# Mutating a nanobody against an IS200-like transposase protein

The target is a bacterial transposase IS200-like domain-containing protein.

Target sequence: MAGYRTLRFAIARYLFHCRFAHRLNGGQEWFFHSCGGLMPNYRRAWMPGGTWFFTVALLQRRDNDLLTRRIDDLREAVRATRRAHPFIIHGWVVLPEHLHCVLELPPDDSDFALRWRLIKMGFSKRLPAGERLSASRRRRGERGIWQRRYWEHLIRDEADFAAHLDYVHFNPVKHGLAARVADWPYSTFHRHVQAGRYPEDWGG

Starting nanobody, numbered sequentially along the chain: QLQLVESGGGLVQAGGSLRLSCTASGSYEAAGWFRQGPGKEREFVAVIYVIDGTTYYVDSVKGRFTISRDNAKNTLYLQMNSLKSEDTAVYYCAARTSVISRNLYWGKGTRVTVSS

Here is the predicted structure of the unmutated complex.
Amino acid sequence: MAGYRTLRFAIARYLFHCRFAHRLNGGQEWFFHSCGGLMPNYRRAWMPGGTWFFTVALLQRRDNDLLTRRIDDLREAVRATRRAHPFIIHGWVVLPEHLHCVLELPPDDSDFALRWRLIKMGFSKRLPAGERLSASRRRRGERGIWQRRYWEHLIRDEADFAAHLDYVHFNPVKHGLAARVADWPYSTFHRHVQAGRYPEDWGG
Amino acid sequence: QLQLVESGGGLVQAGGSLRLSCTASGSYEAAGWFRQGPGKEREFVAVIYVIDGTTYYVDSVKGRFTISRDNAKNTLYLQMNSLKSEDTAVYYCAARTSVISRNLYWGKGTRVTVSS
Repeated sequence: MAGYRTLRFAIARYLFHCRFAHRLNGGQEWFFHSCGGLMPNYRRAWMPGGTWFFTVALLQRRDNDLLTRRIDDLREAVRATRRAHPFIIHGWVVLPEHLHCVLELPPDDSDFALRWRLIKMGFSKRLPAGERLSASRRRRGERGIWQRRYWEHLIRDEADFAAHLDYVHFNPVKHGLAARVADWPYSTFHRHVQAGRYPEDWGG
Repeated sequence: QLQLVESGGGLVQAGGSLRLSCTASGSYEAAGWFRQGPGKEREFVAVIYVIDGTTYYVDSVKGRFTISRDNAKNTLYLQMNSLKSEDTAVYYCAARTSVISRNLYWGKGTRVTVSS
């Protein structure tokens, strides 16, 4: 109960203070380094291209369970993209028609737009053609399945990281899809319980 | 304070192999190796992330160096194969205890000399 209330307040506070400027495609390096300079090579090579929170959604949100119904296709698209363009998954929850995640990009690599394009295309191409199409989206290889835009937020500090990780893992309960966080199978929560970050009964 | 202790440095002929070790006194989120050659800046070599075992390497060592970790011993390794004279450097173990923090904990370093 206490963790549930704390998560809700912390997320609301962070989201209220986020600016639209955080939603840059491929250009977030200047934003990340607002002090105007390149860091020395060895620090940038070690320091990640940022740790980011994302919300990515299907075009049709109502009465759509495509992501969970086709979870293996999504997992394969993510795996293929990670193989070609690595990133660290700190947290990820898949809901029927949208997902939330916290990802860390490699040193000096901030191109999350490429990664999302590849994940979306990889998922869409693995689906039966009848799962849907629109003429306006066919030329981009997304097959009219995904919203084009997504929400991104650069994680700024440890408190921000913890709040967003909590938000990711609690989200199925927030949406009424599960009574307890532990009951949702499409989640990194279970890995984090094993790692000692969360008690098994957290959020529920 | 996290303490890091390197070992395994030495003199080796070009084309040879060497394995460096780094034992940590506590937990970390990511750990890796940097090196500093004579008269040069310290440069990134390799990193491994604890959460999922993901690794990154500087291009000059890809295919020749392998970073790995023994969880039971809390020990980080750098297997260096096909060594070249330009690999001559003091090699430093470094670790990050936080996803966001830019502060690294550093070992004292171990010298690797590659002779032609």

Every structure and effect described here is a computed prediction, with no experiment to confirm it.

1. T54W and V99E replace a binder threonine that hydrogen-bonds to target R82 and rests on I88, and a valine nestled against target T51, H90 and F161. In this binder, the pair is predicted to reduce binding sharply. No reliable pose emerges. A charge in the valine's partly hydrophobic niche could be costly, as could a bulky ring at 54.

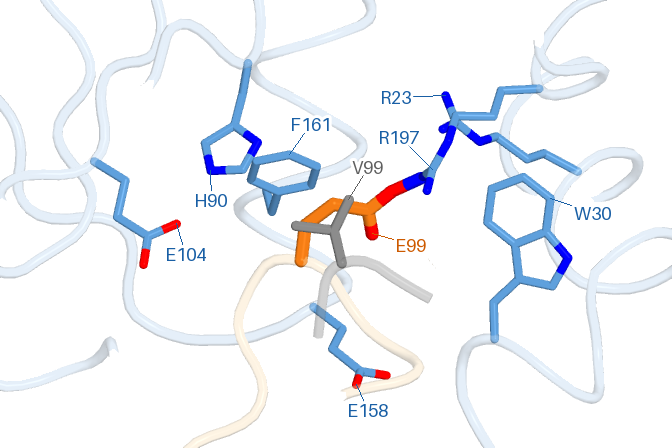
V99E near target H90, E158 and F161, with the old side chain in gray, the new one in orange and target residues in blue. In every panel, a dashed line is a polar contact in that particular model; the description keeps to bonds found in a majority of the models.

2. Y49F and T54N alter two binder residues that lean on target I88, with T54 also bonding to target R82. With these mutations, the binder is expected to hold the target less firmly. Its placement becomes uncertain. Each change removes a hydroxyl, so at least one of those groups may matter.

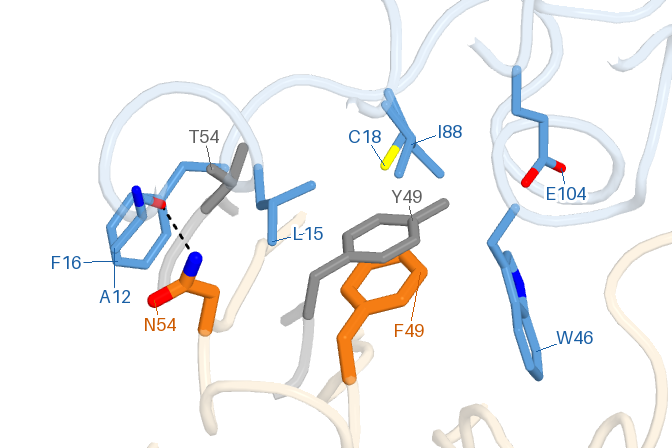
Y49F and T54N, shown with target W46, I88 and E104.

3. R96Y and V99Y introduce two tyrosines. Binder R96 lies against target W46 and forms a salt bridge with E104, while V99 meets target T51, H90 and F161. Once both are made, the modelled interaction is undermined. The new contacts cannot be trusted, but tyrosine cannot replace arginine's charge and may crowd the valine's site.

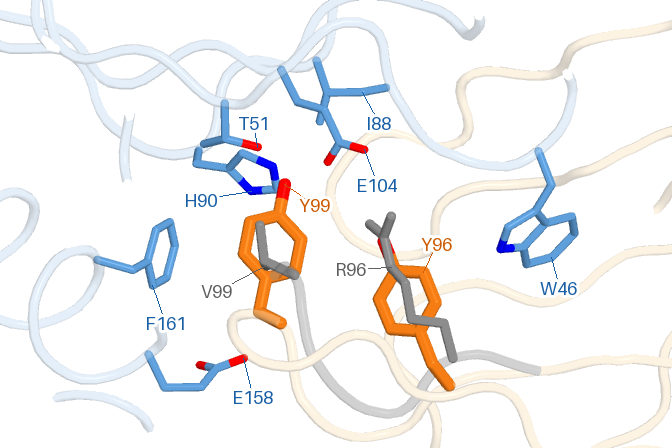
R96Y and V99Y laid onto the earlier pose, near target W46, H90, E104 and F161.

4. A30W and R102V change an alanine that grazes target W46 and an arginine resting on target M47. Set against the working design, still the starting sequence, the mutant is predicted to be worse. It finds no convincing pose. Tryptophan may be too large for position 30, though the two effects cannot be separated.

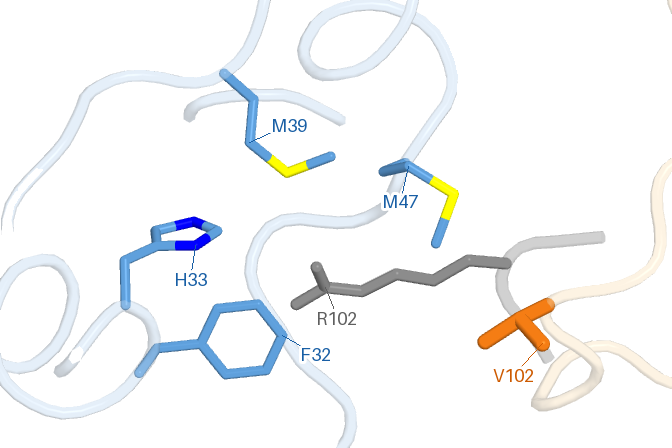
R102V laid onto the earlier pose, near target M39 and M47.

5. Y49R and V99D put charges where the binder touches target I88 and the target's T51, H90 and F161 patch. Predicted affinity is greatly reduced, and no dependable pose remains. Both mutants with an acid at 99 fare very poorly, suggesting that a carboxylate is hard to bury so near target E158, although neither tests it alone.

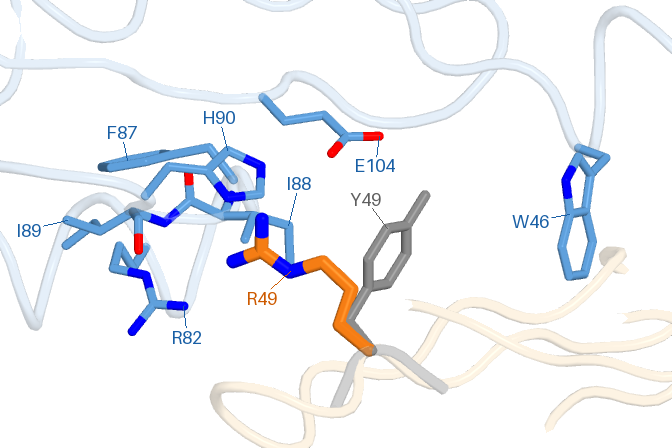
Y49R laid onto the earlier pose, near target R82, I88 and E104.

6. R96N and R102K replace two binder arginines, the first engaging target W46 and E104, the second target M47. In this binder, the mutations reduce computed binding and leave the pose unresolved. Lysine keeps the charge at 102, so the likelier culprit is asparagine, which is short and cannot form a salt bridge.

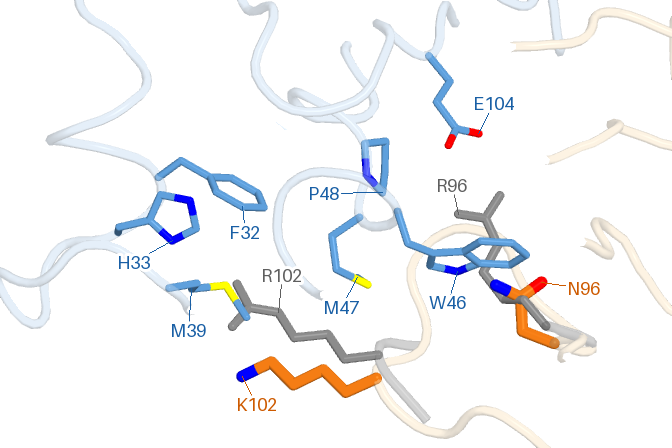
R96N and R102K laid onto the earlier pose, near target W46, M47 and E104.

7. S98N and R102I swap a serine that hydrogen-bonds to target E158 and the arginine beside target M47. With this pair, the binder is predicted to grip less firmly. There is no trustworthy structure to explain why. Asparagine may fit the loop poorly, or branched isoleucine may alter its shape.

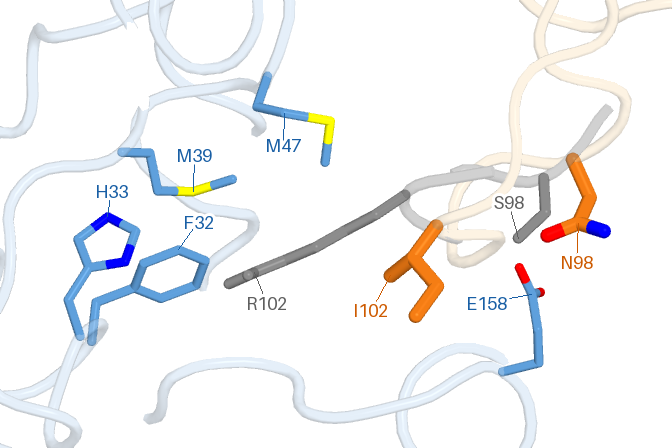
S98N and R102I laid onto the earlier pose, near target M47 and E158.

8. Y49G and I100N remove the ring lying on target I88 and the isoleucine touching target T51, I155 and D157. Once they are made, the predicted interaction is severely undermined, with no clear placement for the binder. Giving up nonpolar surface at two separate patches is a plausible cause.

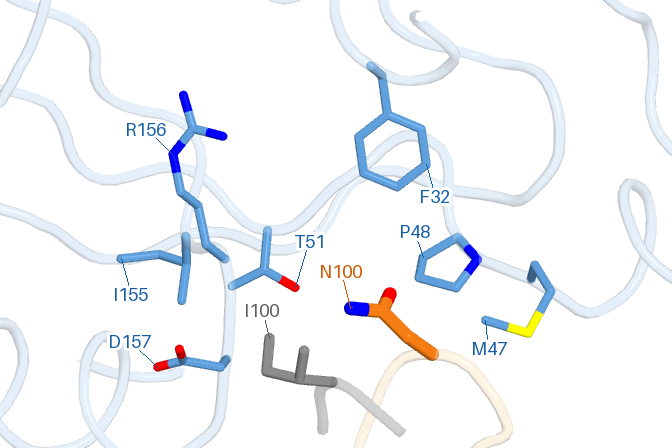
I100N laid onto the earlier pose, near target T51, I155 and D157.

9. A30K and I51L change two marginal contacts: A30 brushes target W46, and I51 skims target I88, I89, H90 and H192. Compared with the working design, the mutant is computed to be worse, and its pose is uncertain. Such light contacts do not explain the loss, so the binder's own loop shapes may be involved.

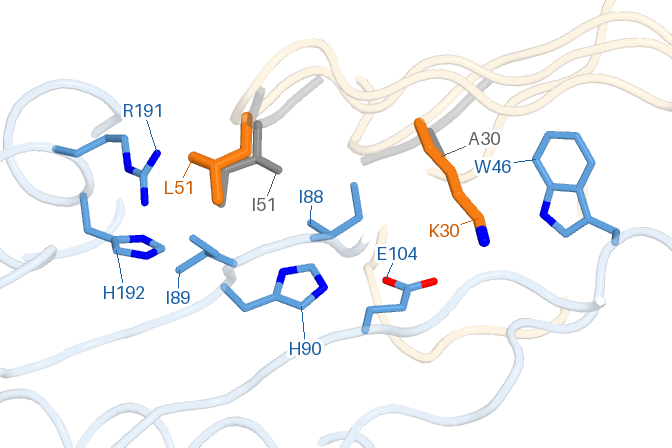
A30K and I51L, shown with target W46, I88, H90 and H192.

10. A31M and S98G enlarge an alanine at the edge of target W46 and remove the serine side chain bonded to target E158. In this binder, they boost predicted binding, and both enter the working design. M31 and G98 only brush those same partners, but the backbone of binder S101 now hydrogen-bonds to E158. Binder F44 loses target W46, and V99 loses target T51. Glycine may let the loop settle differently, though methionine could contribute too.

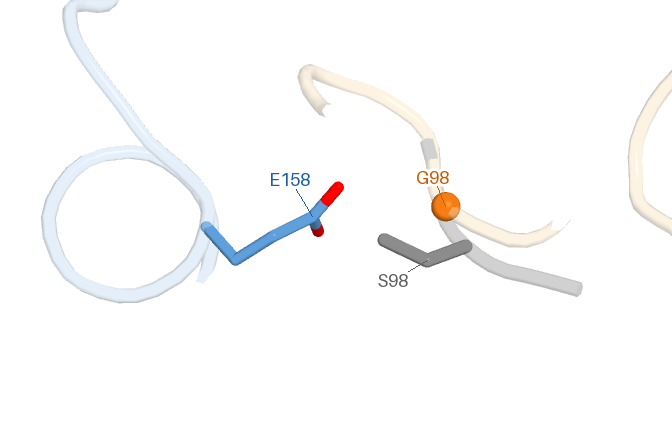
S98G beside target E158.

11. A30S and R102V replace residues that, in the new working design, sit against target W46 and target W30, respectively. With them, the binder is expected to hold on about as firmly, so neither is kept. Serine scarcely reaches W46, and valine meets target M47. Binder E29 gains a salt bridge to target R197, while Y56 leaves target P86. This tolerance of R102V points toward A30W as the trouble in mutant 4, although the background differs.

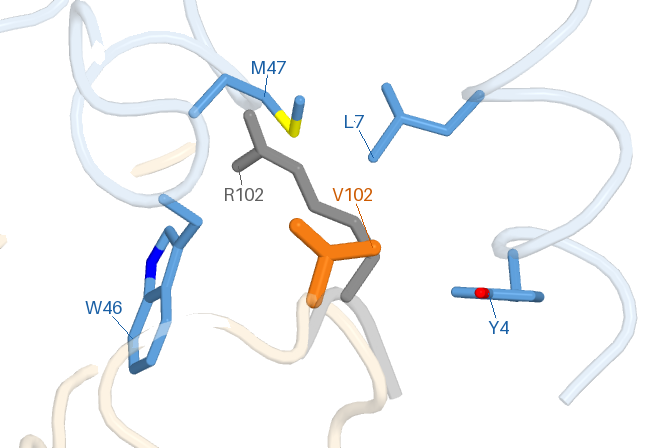
R102V near target W46 and M47, with the old binder laid onto the new pose.

12. S101R and R102W change the serine whose backbone bonds to target E158 and the arginine against target W30. Once they are made, the modelled interaction is roughly preserved, and the working design stays. R101 keeps the backbone bond, and W102 lies on target M47 and P48. The pose shifts: binder I51 gains target H90 and H192, and D52 bonds to the backbone of target I89, but Y49 loses target E104 and Y56 loses target P106. The gains and losses seem to cancel.

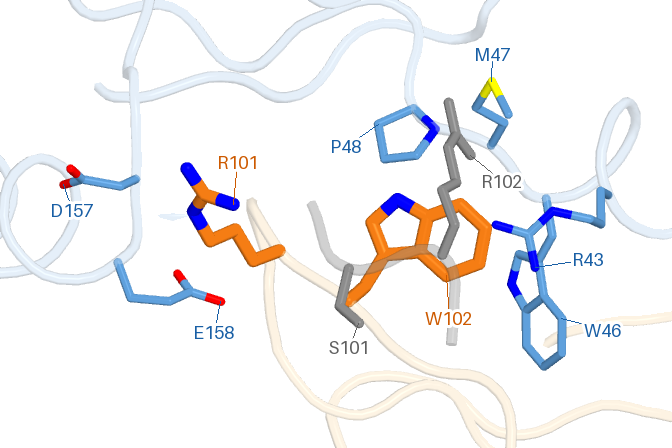
S101R and R102W near target M47, P48 and E158, with the old binder laid onto the new pose.

13. E29R and S101V reverse a negative charge close to target E104 and replace the serine bonded through its backbone to target E158. Beside the working design, the mutant is predicted to be about equivalent and is not kept. R29 forms a salt bridge with E158, and V101 trades the backbone bond for target W46 and P48. Binder V99 and I100 also swap some partners, so rearrangement of the loop may offset the better charge pairing.

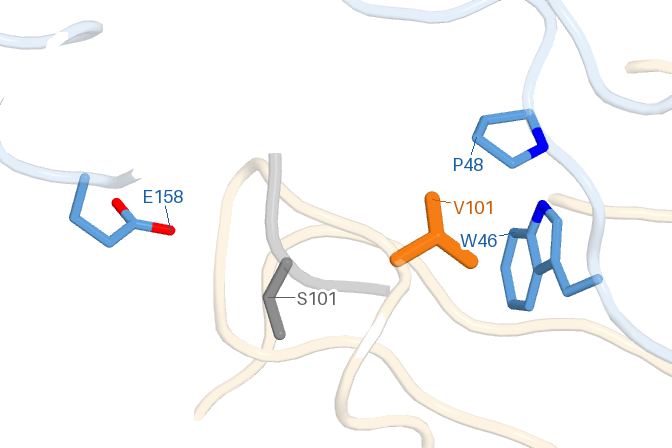
S101V, shown with target W46, P48 and E158.

14. I100A and L104V trim two side chains. I100 touches target T51, I155, D157, E158 and F161, with a backbone bond to E158, and L104 rests on target W46. Predicted affinity improves, and both are carried forward. A100 keeps D157 and the backbone bond, while V104 stays on W46. The pose shifts, bringing binder F44 and Y56 onto target D108, with a hydrogen bond from Y56, while Y49 and S101 lose their bonds to target E104 and E158. Smaller side chains may allow a better overall fit.

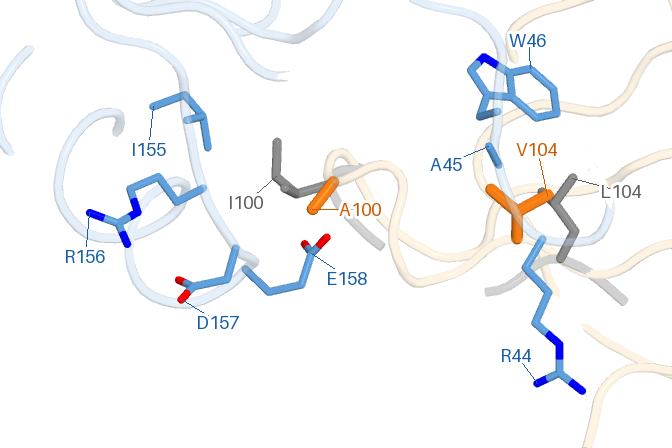
I100A and L104V, shown with target W46, I155, D157 and E158.

15. E29R and S101Q replace a glutamate that now has no stable target contact and a serine that only grazes target W46. In this binder, the pair boosts computed binding and joins the working design. R29 forms a salt bridge with target E158 and Q101 settles against target M47, although A100 loses its backbone bond to E158. The same bridge brings no net gain in mutant 13, so the benefit probably depends on glutamine or on the shifted pose.

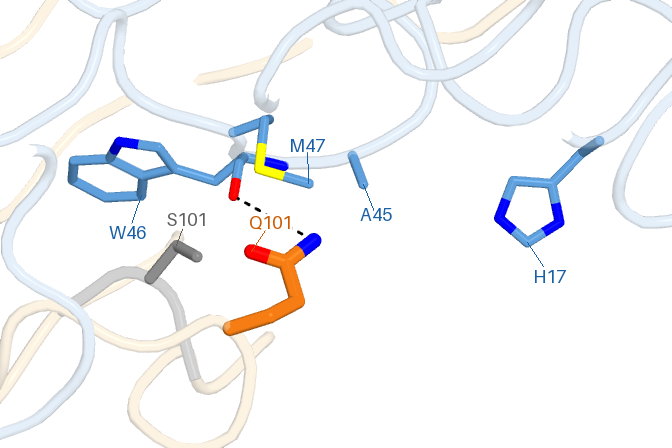
S101Q, shown with target A45, W46 and M47.

16. D52M and R96N replace the binder's salt-bridge partners for target R82 and E104, the arginine also covering target W46. With these mutations, the binder is predicted to hold the target far less firmly. No credible pose survives. Neutral side chains can form neither bridge, which probably explains the loss, and R96N also features in the weakened mutant 6.

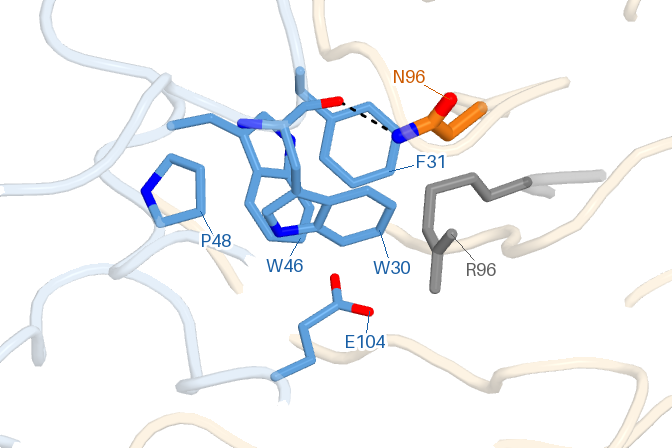
R96N, shown with target W46, P48 and E104.

17. Y49F and Y56F each remove a hydroxyl. Y49 rests on target I88 and E104, while Y56 touches target P86, P106 and D108 and hydrogen-bonds to the last. Once both are made, the predicted interaction is weakened. F49 keeps its partners, but F56 leaves D108 and lies along target P86, F87, I88, P106 and P107. The lost hydrogen bond is a likely cause, although Y49F, shared with mutant 2, cannot be cleared.

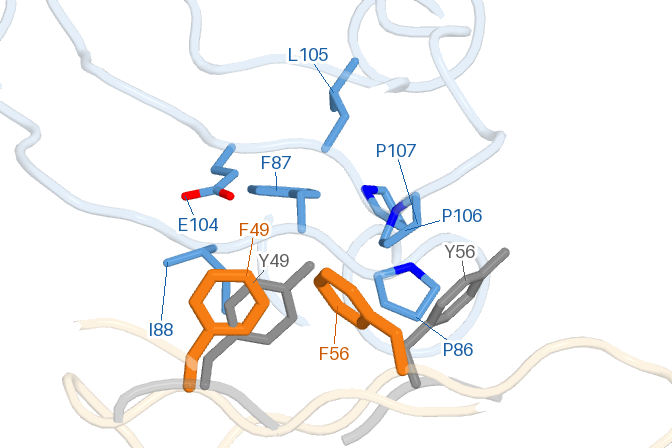
Y49F and Y56F, shown with target P86, I88, E104 and P106.

18. T54D and Y56R put charges in place of the threonine on target R82 and I88 and the tyrosine on target P86, P106 and D108. Relative to the working design, the mutant is predicted to be much worse, and its pose is unreliable. The charges look complementary to R82 and D108, but they probably cannot replace a close fit against isoleucine and proline.

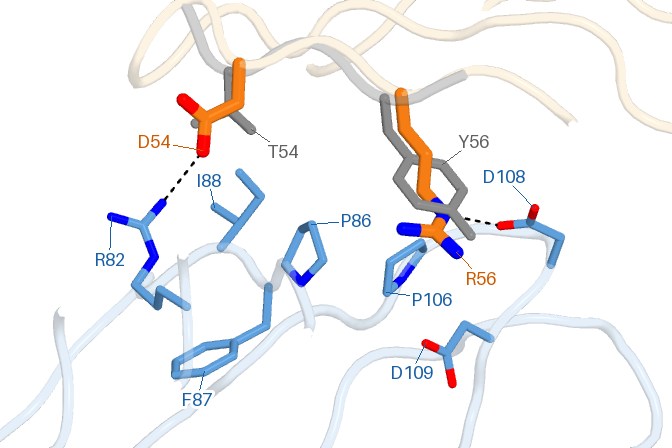
T54D and Y56R laid onto the earlier pose, near target R82, P86, I88 and D108.

The best design overall is mutant 15, which carries E29R, A31M, S98G, I100A, S101Q and L104V. It is predicted to bind far better than the starting nanobody, and its interface is modelled with confidence.

Final sequence: QLQLVESGGGLVQAGGSLRLSCTASGSYRAMGWFRQGPGKEREFVAVIYVIDGTTYYVDSVKGRFTISRDNAKNTLYLQMNSLKSEDTAVYYCAARTGVAQRNVYWGKGTRVTVSS

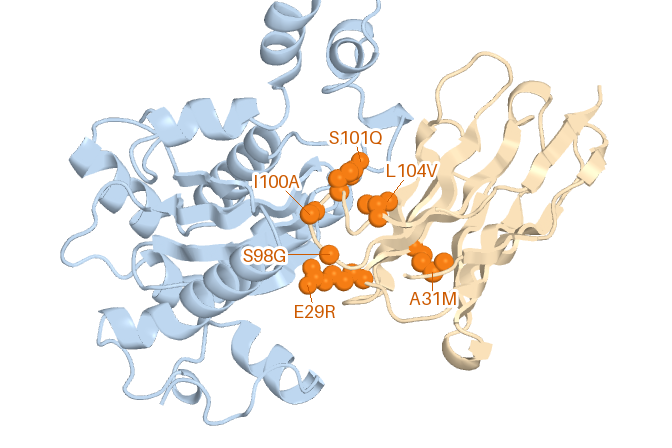
The final complex, with the target in pale blue, the binder in pale orange and side chains that differ from the start as orange spheres.

The predictions favor a binder that surrounds target W46 with nonpolar surface, supplied here by A30, F34, V47, A94, V104 and W106. Binder R96 adds to that cover while pairing with target E104, a job suited to a long, positive side chain. At the target patch around R82, I88 and D108, the favored binder residues are an acid at 52, a compact hydrogen-bonding threonine at 54, and tyrosines at 49 and 56.

Near target E158, the models prefer a compact loop, with glycine at 98, hydrophobic valine at 99 and alanine at 100, accompanied by arginine at 29 and glutamine at 101. Binder positions 101 and 102 accept varied side chains once M31 and G98 are present.

The predictions argue against acids at 99, large residues at 30, stripping or charging the tyrosine positions, and giving up the salt bridges at 52 and 96. Because every mutant changes two residues at once, each of these single-position preferences remains an inference.